User: How does a nanobody hold on to a surface where charged side chains sit beside methionine, valine and tyrosine rings? The target is a DUF503 domain-containing protein from Sebaldella, possibly just one domain of it.

Target: MYVSVLKLKMKLPYSESLKDKRMVKNSVRDKIERNYKALVKEIDTQDNKKVLSLGVIYASSAQTNAEQQINKILEYLERNYDYEFYETEKYIEKF

Starting nanobody: QVQLQESGGGLVQPGGSLRLSCAASGTIDDDRAMGWYRQAPGKERELVASILSPDSTDYAESVEGRFTISRDNVKNTLYLQMNSLKPEDTAMYYCRDLMRASWGQGTQVTVSS

Co-folded model of the target and the binder:
């Protein structure tokens, strides 16, 4: 089994509250979980309303599929969310 | 890129109703995460209602049961039906594409006591 992880940060310049950040997070989680069958979790920046730090986790029996899925997810986010993405990291591990 | 234009604001008496509209220049399909925000003078802008998918809506506690968010994909329009309006609902109302970082100009709602 292969597990792929995508870590990224988003700048939220117009976010005025942690609730407002939570709604952007919920939008991302909904689209990724529904369209790509991956898990999405906020990491590291829970108390910063201007930064959304996310971890995306996907599992597959095929290494190529695990790698391609997180690449597709990142492309989808960059194409469809008009926010600045930075500190993007990709990992893949065999279990 | 979707451009958003709010309309339907105005002056209304307490207990009255208004329906805000948000016309989009592009497609607003069932997958587009949208919301309504408001800002009263001297206060922070707050989320009032959101629609993340056809079956996923959320409301601020202060408006739940009185306001209803909906969309019409044929007209590319997001709606906010506001019933039982109160003076504390007086604010500038903004439509937002939650997948975008920018805001529209807003439409003023004034509920006179």
């Amino acid at each position: 089994m292969y597990v792929s992880v995508l870590k990224l940060k988003m700048k939220l310049p117009y976010s005025e509250s942690l609730k407002d950040k939570r709604m952007v997070k919920n939008s991302v989680r909904d689209k990724i979980e529904r369209n790509y069958k991956a898990l999405v979790k906020e990491i590291d920046t829970q108390d910063n309303k201007k930064v959304l730090s996310l971890g995306v986790i996907y599992a597959s029996s095929a290494q190529t599929n695990a790698e391609q899925q997180i690449n597709k997810i990142l492309e989808y986010l960059e194409r469809n969310y008009d926010y600045e993405f930075y500190e993007t990291e990709k990992y893949i591990e065999k279990f | 890129q979707v451009q958003l234009q709010e309309s339907g604001g105005g002056l209304v008496q307490p207990g009255g109703s208004l329906r805000l509209s948000c016309a989009a220049s592009g497609t607003i399909d069932d997958d587009r995460a949208m919301g309504w925000y408001r800002q009263a003078p001297g206060k922070e802008r707050e989320l009032v209602a959101s629609i993340l998918s056809p079956d996923s809506t959320d409301y601020a506690e202060s408006v739940e049961g009185r306001f209803t968010i909906s969309r019409d994909n044929v007209k590319n329009t997001l709606y906010l039906q506001m019933n039982s309006l109160k003076p504390e609902d007086t604010a500038m109302y903004y439509c937002r594409d939650l997948m975008r970082a920018s805001w529209g100009q807003g439409t003023q709602v004034t509920v006179s006591s």

Expert: It has to bury greasy patches while leaving polar groups with a partner or with water. All structures and binding effects here come from computation, not experiment. Numbering is sequential along each chain, with no antibody scheme.

At the start, the binder's CDR3 lies along target Asn80 to Tyr83, and its Arg96 pairs with target Asp20. CDR1 and CDR2 meet the helical stretch from target Asn26 to Arg34. Each trial is compared with the reference, the best design so far.

User: What do D31S, S56R and L98F do to the nanobody? In CDR1, Asp31 pairs with target Arg34 and bonds through backbone to target Lys31. Ser56 in CDR2 has no steady partner, and Leu98 in CDR3 makes a backbone hydrogen bond to target Tyr83.

Expert: Computed binding goes up, and this becomes the reference. Phe98 keeps that bond and packs against target Met23 and Val24. Ser31 hydrogen-bonds to target Lys31, while Arg56 sits near the like-charged target Arg29. The added nonpolar burial may help, but no mutation is isolated.

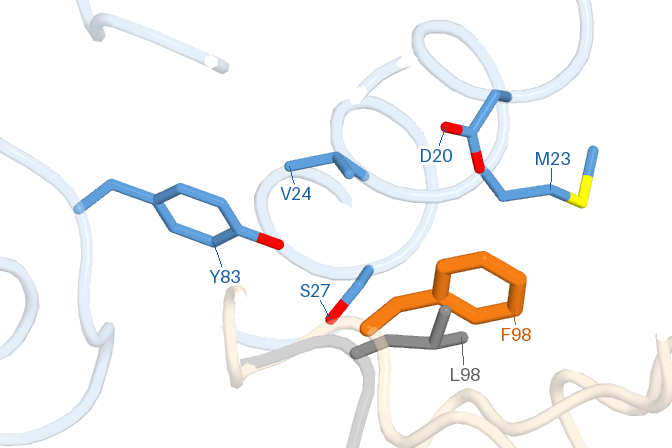
L98F beside target Met23, Val24 and Tyr83, with the old side chain gray, the new one orange and target residues blue. Throughout, dashed lines are the polar contacts of just the one model drawn; the discussion ignores those that don't recur across predictions.

User: And S50Q, D58Y and A101I? Ser50 and Asp58 only graze target Met23 and Lys19, respectively. Ala101 in CDR3 rests on target Tyr14 and Tyr83.

Expert: The trio comes out behind in the prediction. Gln50 hydrogen-bonds to target Asn26 and the Met23 backbone, Tyr58 finds no lasting partner, and Ile101 keeps both tyrosines. These contacts leave the decline unexplained.

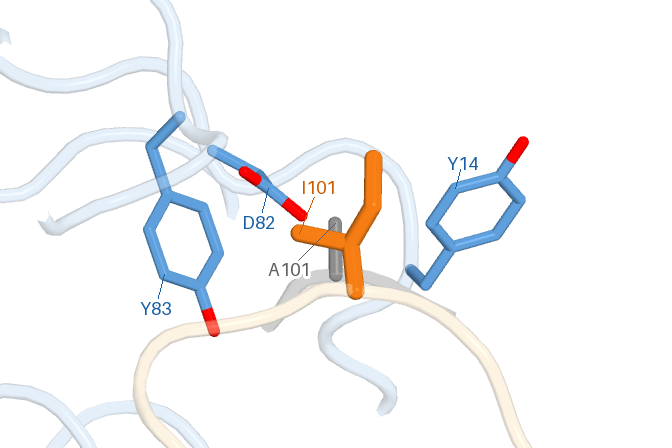
A101I with target Tyr14, Asp82 and Tyr83.

User: What about R56Y alone, replacing the arginine near target Arg29?

Expert: Computed binding stays about level, so Arg56 remains. Tyr56 removes the like-charge pairing but only brushes target Asn26, which suggests that neither residue contributes much in this setting.

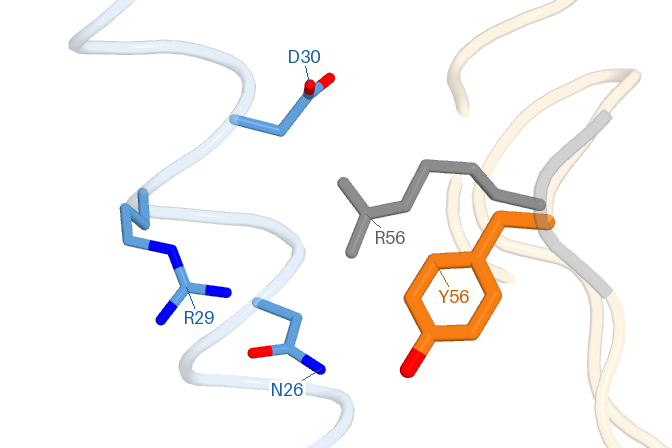
R56Y near target Asn26, Arg29 and Asp30.

User: Take D29S, M99N and A101L. Binder Asp29 pairs with target Lys31. Met99 lies against target Asn80 and Tyr81 and bonds backbone to backbone with Asp82, while Ala101 touches the two tyrosines.

Expert: The predicted effect is negative. Ser29 loses the salt bridge. Asn99 adds hydrogen bonds to target Ser27 and the Asn80 backbone, and Leu101 extends to target Pro13 and Asp82. Those gains may not repay the lost charge pair and the cost of taking asparagine out of water.

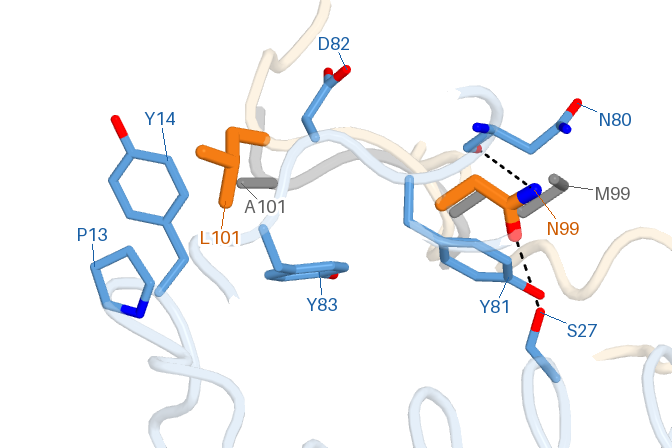
M99N and A101L among target Pro13, Tyr14, Ser27 and Asn80 to Tyr83.

User: How about L52T, F98E and R100S? Leu52 in CDR2 leans on target Asn26, and Phe98 covers target Met23 and Val24. Arg100 hydrogen-bonds to the target's Asn80 backbone and, through backbone, to Tyr83.

Expert: Computed binding goes down sharply, and no reliable pose emerges. Placing a carboxylate against a nonpolar patch is a plausible cause, though the other mutations may contribute.

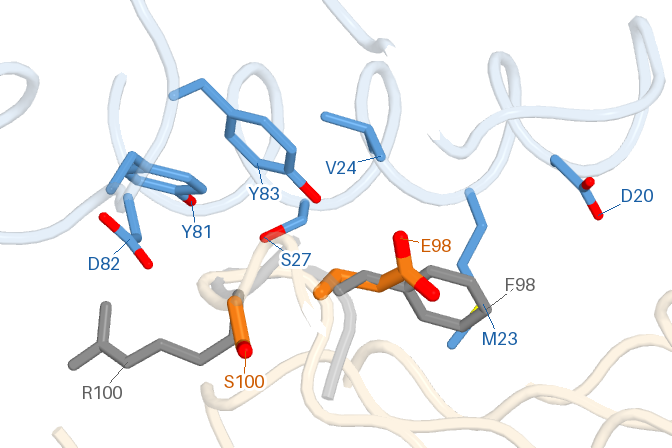
F98E and R100S with target Met23, Val24, Asp82 and Tyr83.

User: What follows from S53T and F98N? Ser53 in CDR2 has no steady partner, and Phe98 sits on that same patch.

Expert: This pair underperforms badly in silico, and its placement is uncertain. A small polar amide is probably a poor substitute for the ring, but this trial cannot separate it from Thr53.

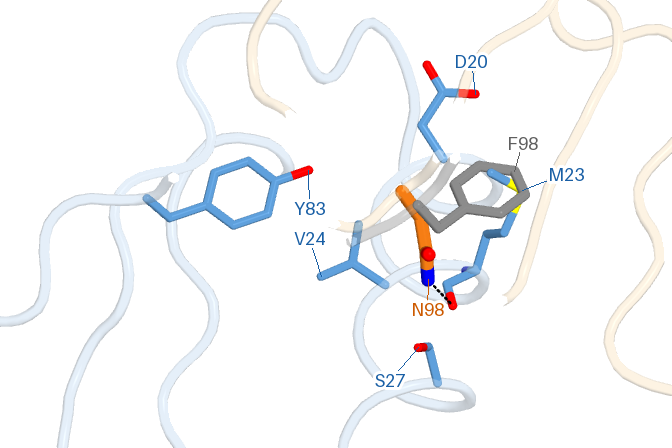
F98N with target Met23, Val24 and Tyr83.

User: Consider D29Q, L52Q and A101K. The original residues touch target Lys31, Asn26 and the Tyr14 and Tyr83 pair, respectively.

Expert: They are expected to reduce affinity greatly, and there is no dependable model of the contacts. Losing a salt bridge, making a packing residue polar or setting a charge beside the rings could each be responsible.

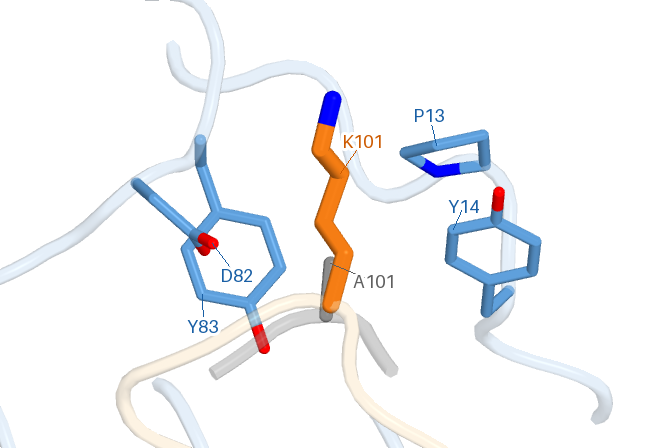
A101K near target Pro13, Tyr14, Asp82 and Tyr83.

User: And S50A, D58A and F98N? The first two residues skim target Met23 and Lys19, while Phe98 packs against target Met23 and Val24.

Expert: The variant comes out far behind in the prediction, without a trustworthy pose. Asn98 is the likeliest cause, since trial 6 shares it and the other two positions had so little contact.

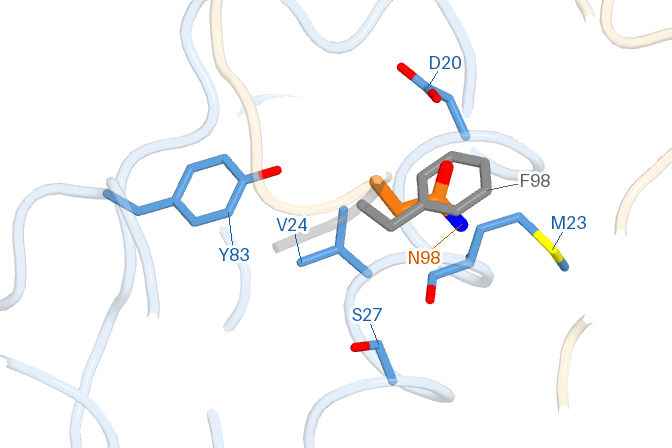
F98N, with the variant laid onto the earlier design's pose, near target Met23, Val24 and Tyr83.

User: What does R100K do alone? Arg100 has those hydrogen bonds to target Asn80 and Tyr83.

Expert: It is expected to enhance affinity and is carried forward. Lys100 gives up the Tyr83 bond but keeps the one to Asn80, and it packs against target Asp82 and forms a salt bridge with it. The charge is unchanged, so the shorter side chain probably places it better.

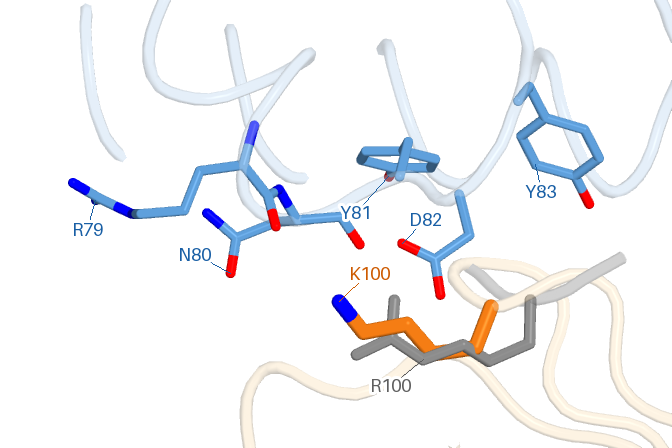
R100K with target Asn80, Asp82 and Tyr83.

User: What about S31D, F98A and M99N? In the new reference, Ser31 bonds through backbone to target Lys31, Phe98 touches target Met23 and Tyr83, and Met99 touches target Tyr81 and Asp82.

Expert: Computed binding goes down. Asp31 regains its salt bridge to target Arg34, Ala98 still reaches Met23, and Asn99 bonds to the target's Asn80 backbone. Shrinking two hydrophobic side chains may outweigh the polar gains.

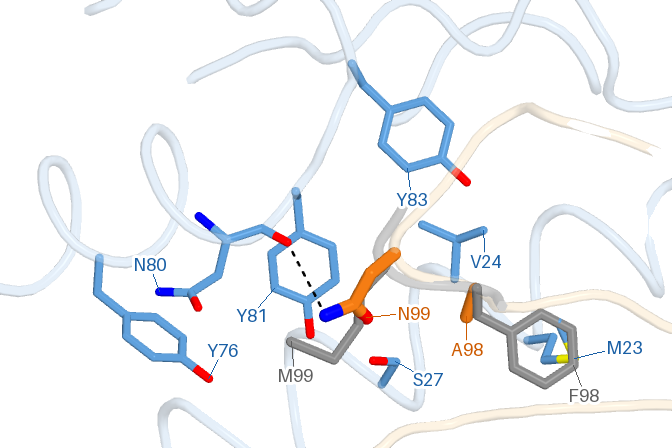
M99N and F98A with target Met23, Asn80, Tyr81 and Tyr83.

User: How do L52N, D55E and R56S fare in CDR2? Leu52 now lies against target Asn26 and Ser27, with a backbone bond to Lys31. Asp55 pairs with target Arg34, and Arg56 with target Asp30.

Expert: They underperform in silico. Asn52 hydrogen-bonds to target Asp30, but Glu55 and Ser56 hold nothing steadily. The lost packing and salt bridges probably cost more than that bond returns.

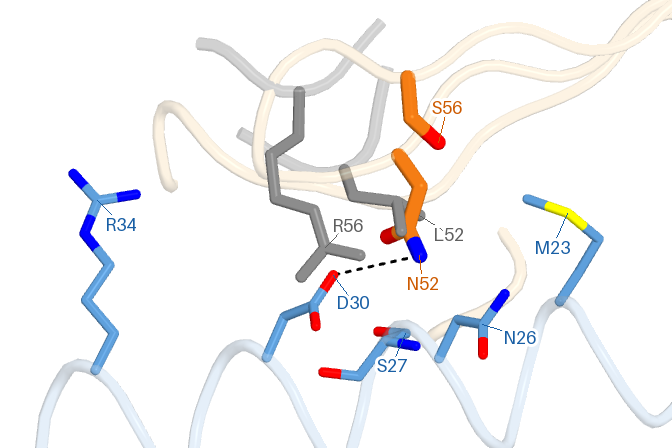
L52N and R56S near target Asn26, Ser27, Asp30 and Arg34.

User: And L52V with A101M? Leu52 has those same helix contacts, and Ala101 sits on target Tyr14 and Tyr83.

Expert: Here the predicted effect is negative. Val52 only skims target Met23 and Asn26, while Met101 adds target Pro13 and Asp82. Binder Arg96 also loses its salt bridge to target Asp20. Valine may be too short, though it is not tested alone.

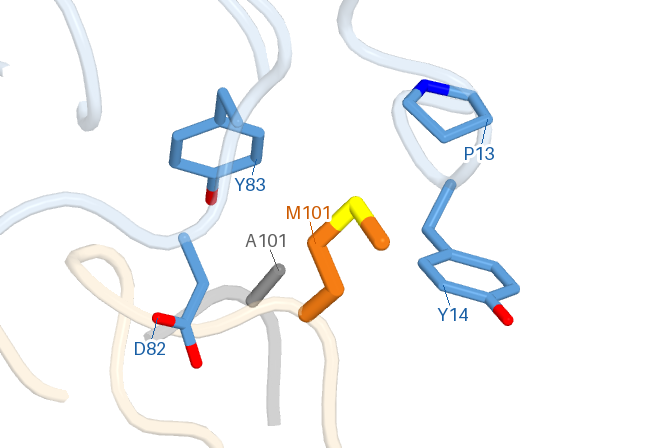
A101M with target Pro13, Tyr14, Asp82 and Tyr83.

User: What happens with F98N by itself, replacing the ring on target Met23?

Expert: Computed binding goes down steeply, and no credible pose remains. This mutation alone is enough, so it could also account for trials 6 and 8. Since the designs with leucine or alanine here keep a pose, polarity seems to matter beyond size.

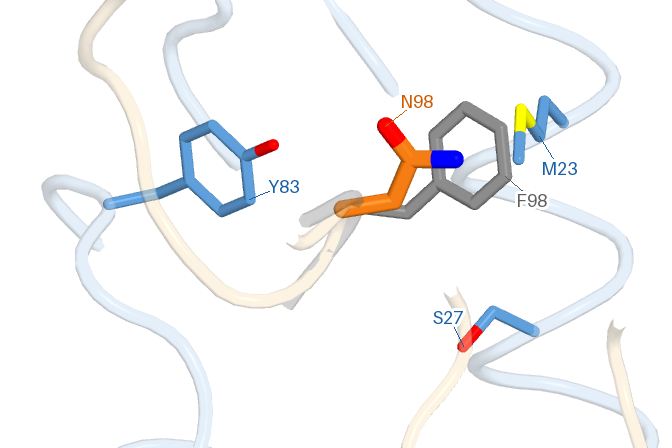
F98N near target Met23, Ser27 and Tyr83.

User: What about A33T and A101I? Ala33 in CDR1 just brushes target Ser27, and Ala101 touches the tyrosine pair.

Expert: The prediction is essentially a tie, and the reference stands. Thr33 packs and hydrogen-bonds with target Ser27, and Ile101 adds contact with target Asp82. Both appear tolerated, unless their effects cancel.

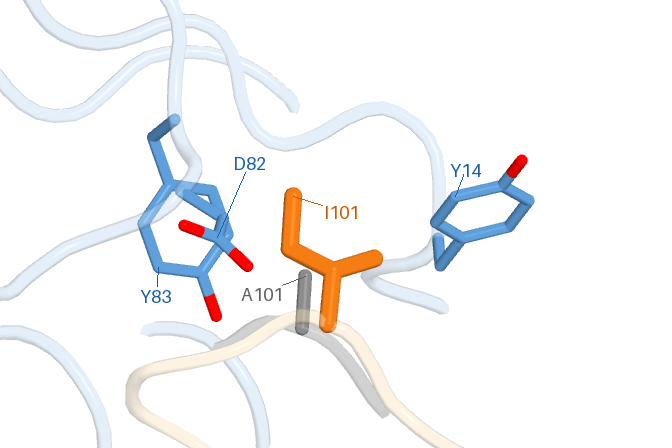
A101I beside target Tyr14, Asp82 and Tyr83.

User: And F98H? Phe98 packs against target Met23 and makes its backbone bond to Tyr83.

Expert: Histidine comes out behind in the prediction. It keeps the bond and covers target Met23 and Val24, though binder Lys100 loses its bond to target Asn80. A ring seems able to preserve the pose, while its polar nitrogens probably suit this patch less well.

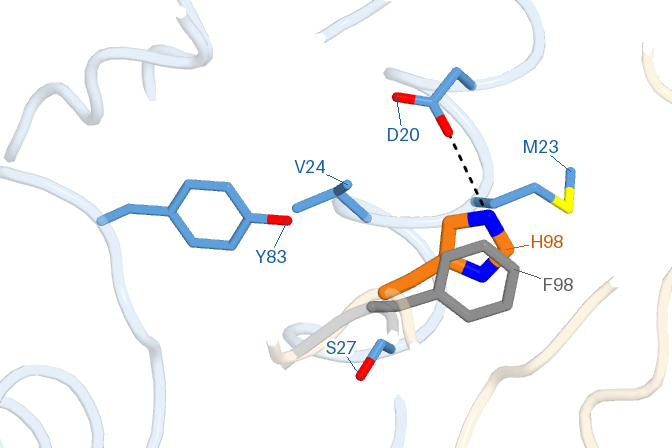
F98H with target Met23, Val24 and Tyr83.

User: How about S31D with S53N? Ser31 has its backbone bond to target Lys31, and Ser53 now hydrogen-bonds to target Arg34.

Expert: The pair outperforms the reference in silico and replaces it. Asp31 keeps that bond, packs against target Lys31, pairs with Arg34 and hydrogen-bonds to Asn35. Asn53 bonds to target Asp30 and rests against Arg34. Matching the helix's polar groups probably helps, although the credit cannot be divided.

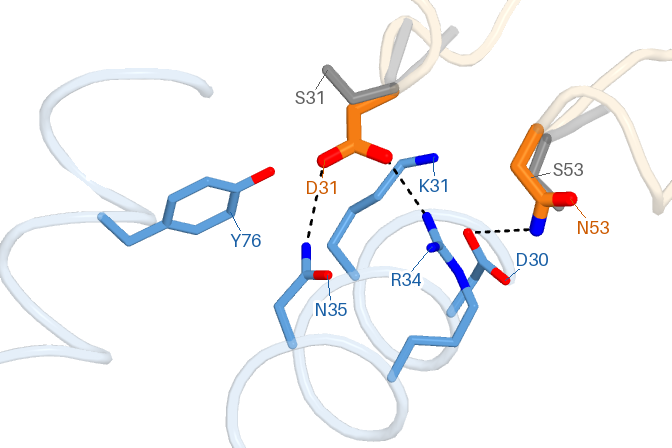
S31D and S53N with target Asp30, Lys31, Arg34 and Asn35.

User: Which design is best overall?

Expert: The one from trial 16, which carries S53N, S56R, L98F and R100K, with Asp31 restored. It comes out far ahead of the start in the prediction, and its modelled interface is moderately confident.

Final nanobody: QVQLQESGGGLVQPGGSLRLSCAASGTIDDDRAMGWYRQAPGKERELVASILNPDRTDYAESVEGRFTISRDNVKNTLYLQMNSLKPEDTAMYYCRDFMKASWGQGTQVTVSS

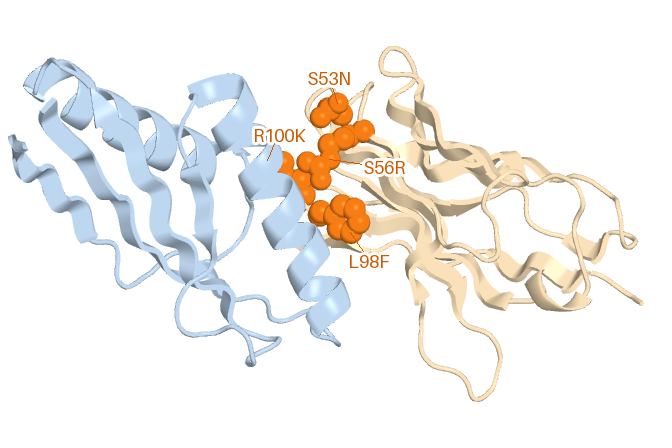
The whole final complex, with the target pale blue, the binder pale orange and side chains that differ from the start as orange spheres.

User: So what does this target want from a binder?

Expert: The predictions favor a nonpolar CDR3 contact ringed by matched charges. The clearest preferences are phenylalanine over asparagine or histidine at binder position 98, against target Met23, and lysine over arginine at 100, beside target Asp82.

Grouped mutations give weaker support for Leu52 against target Asn26 and Ser27, Met99 against target Tyr81, and Asp31 and Asn53 facing the target's Asp30 to Asn35 stretch. Alanine suffices at 101. In the final model, binder Arg56 also pairs with target Asp30. Binder Arg96 and Tyr37 hold target Asp20, and binder Leu47 touches Met23, but those three are never varied.

Above all, the predictions argue against a polar side chain at 98. They also discourage trading hydrophobic packing for extra hydrogen bonds, or adding bulk simply to gain contacts.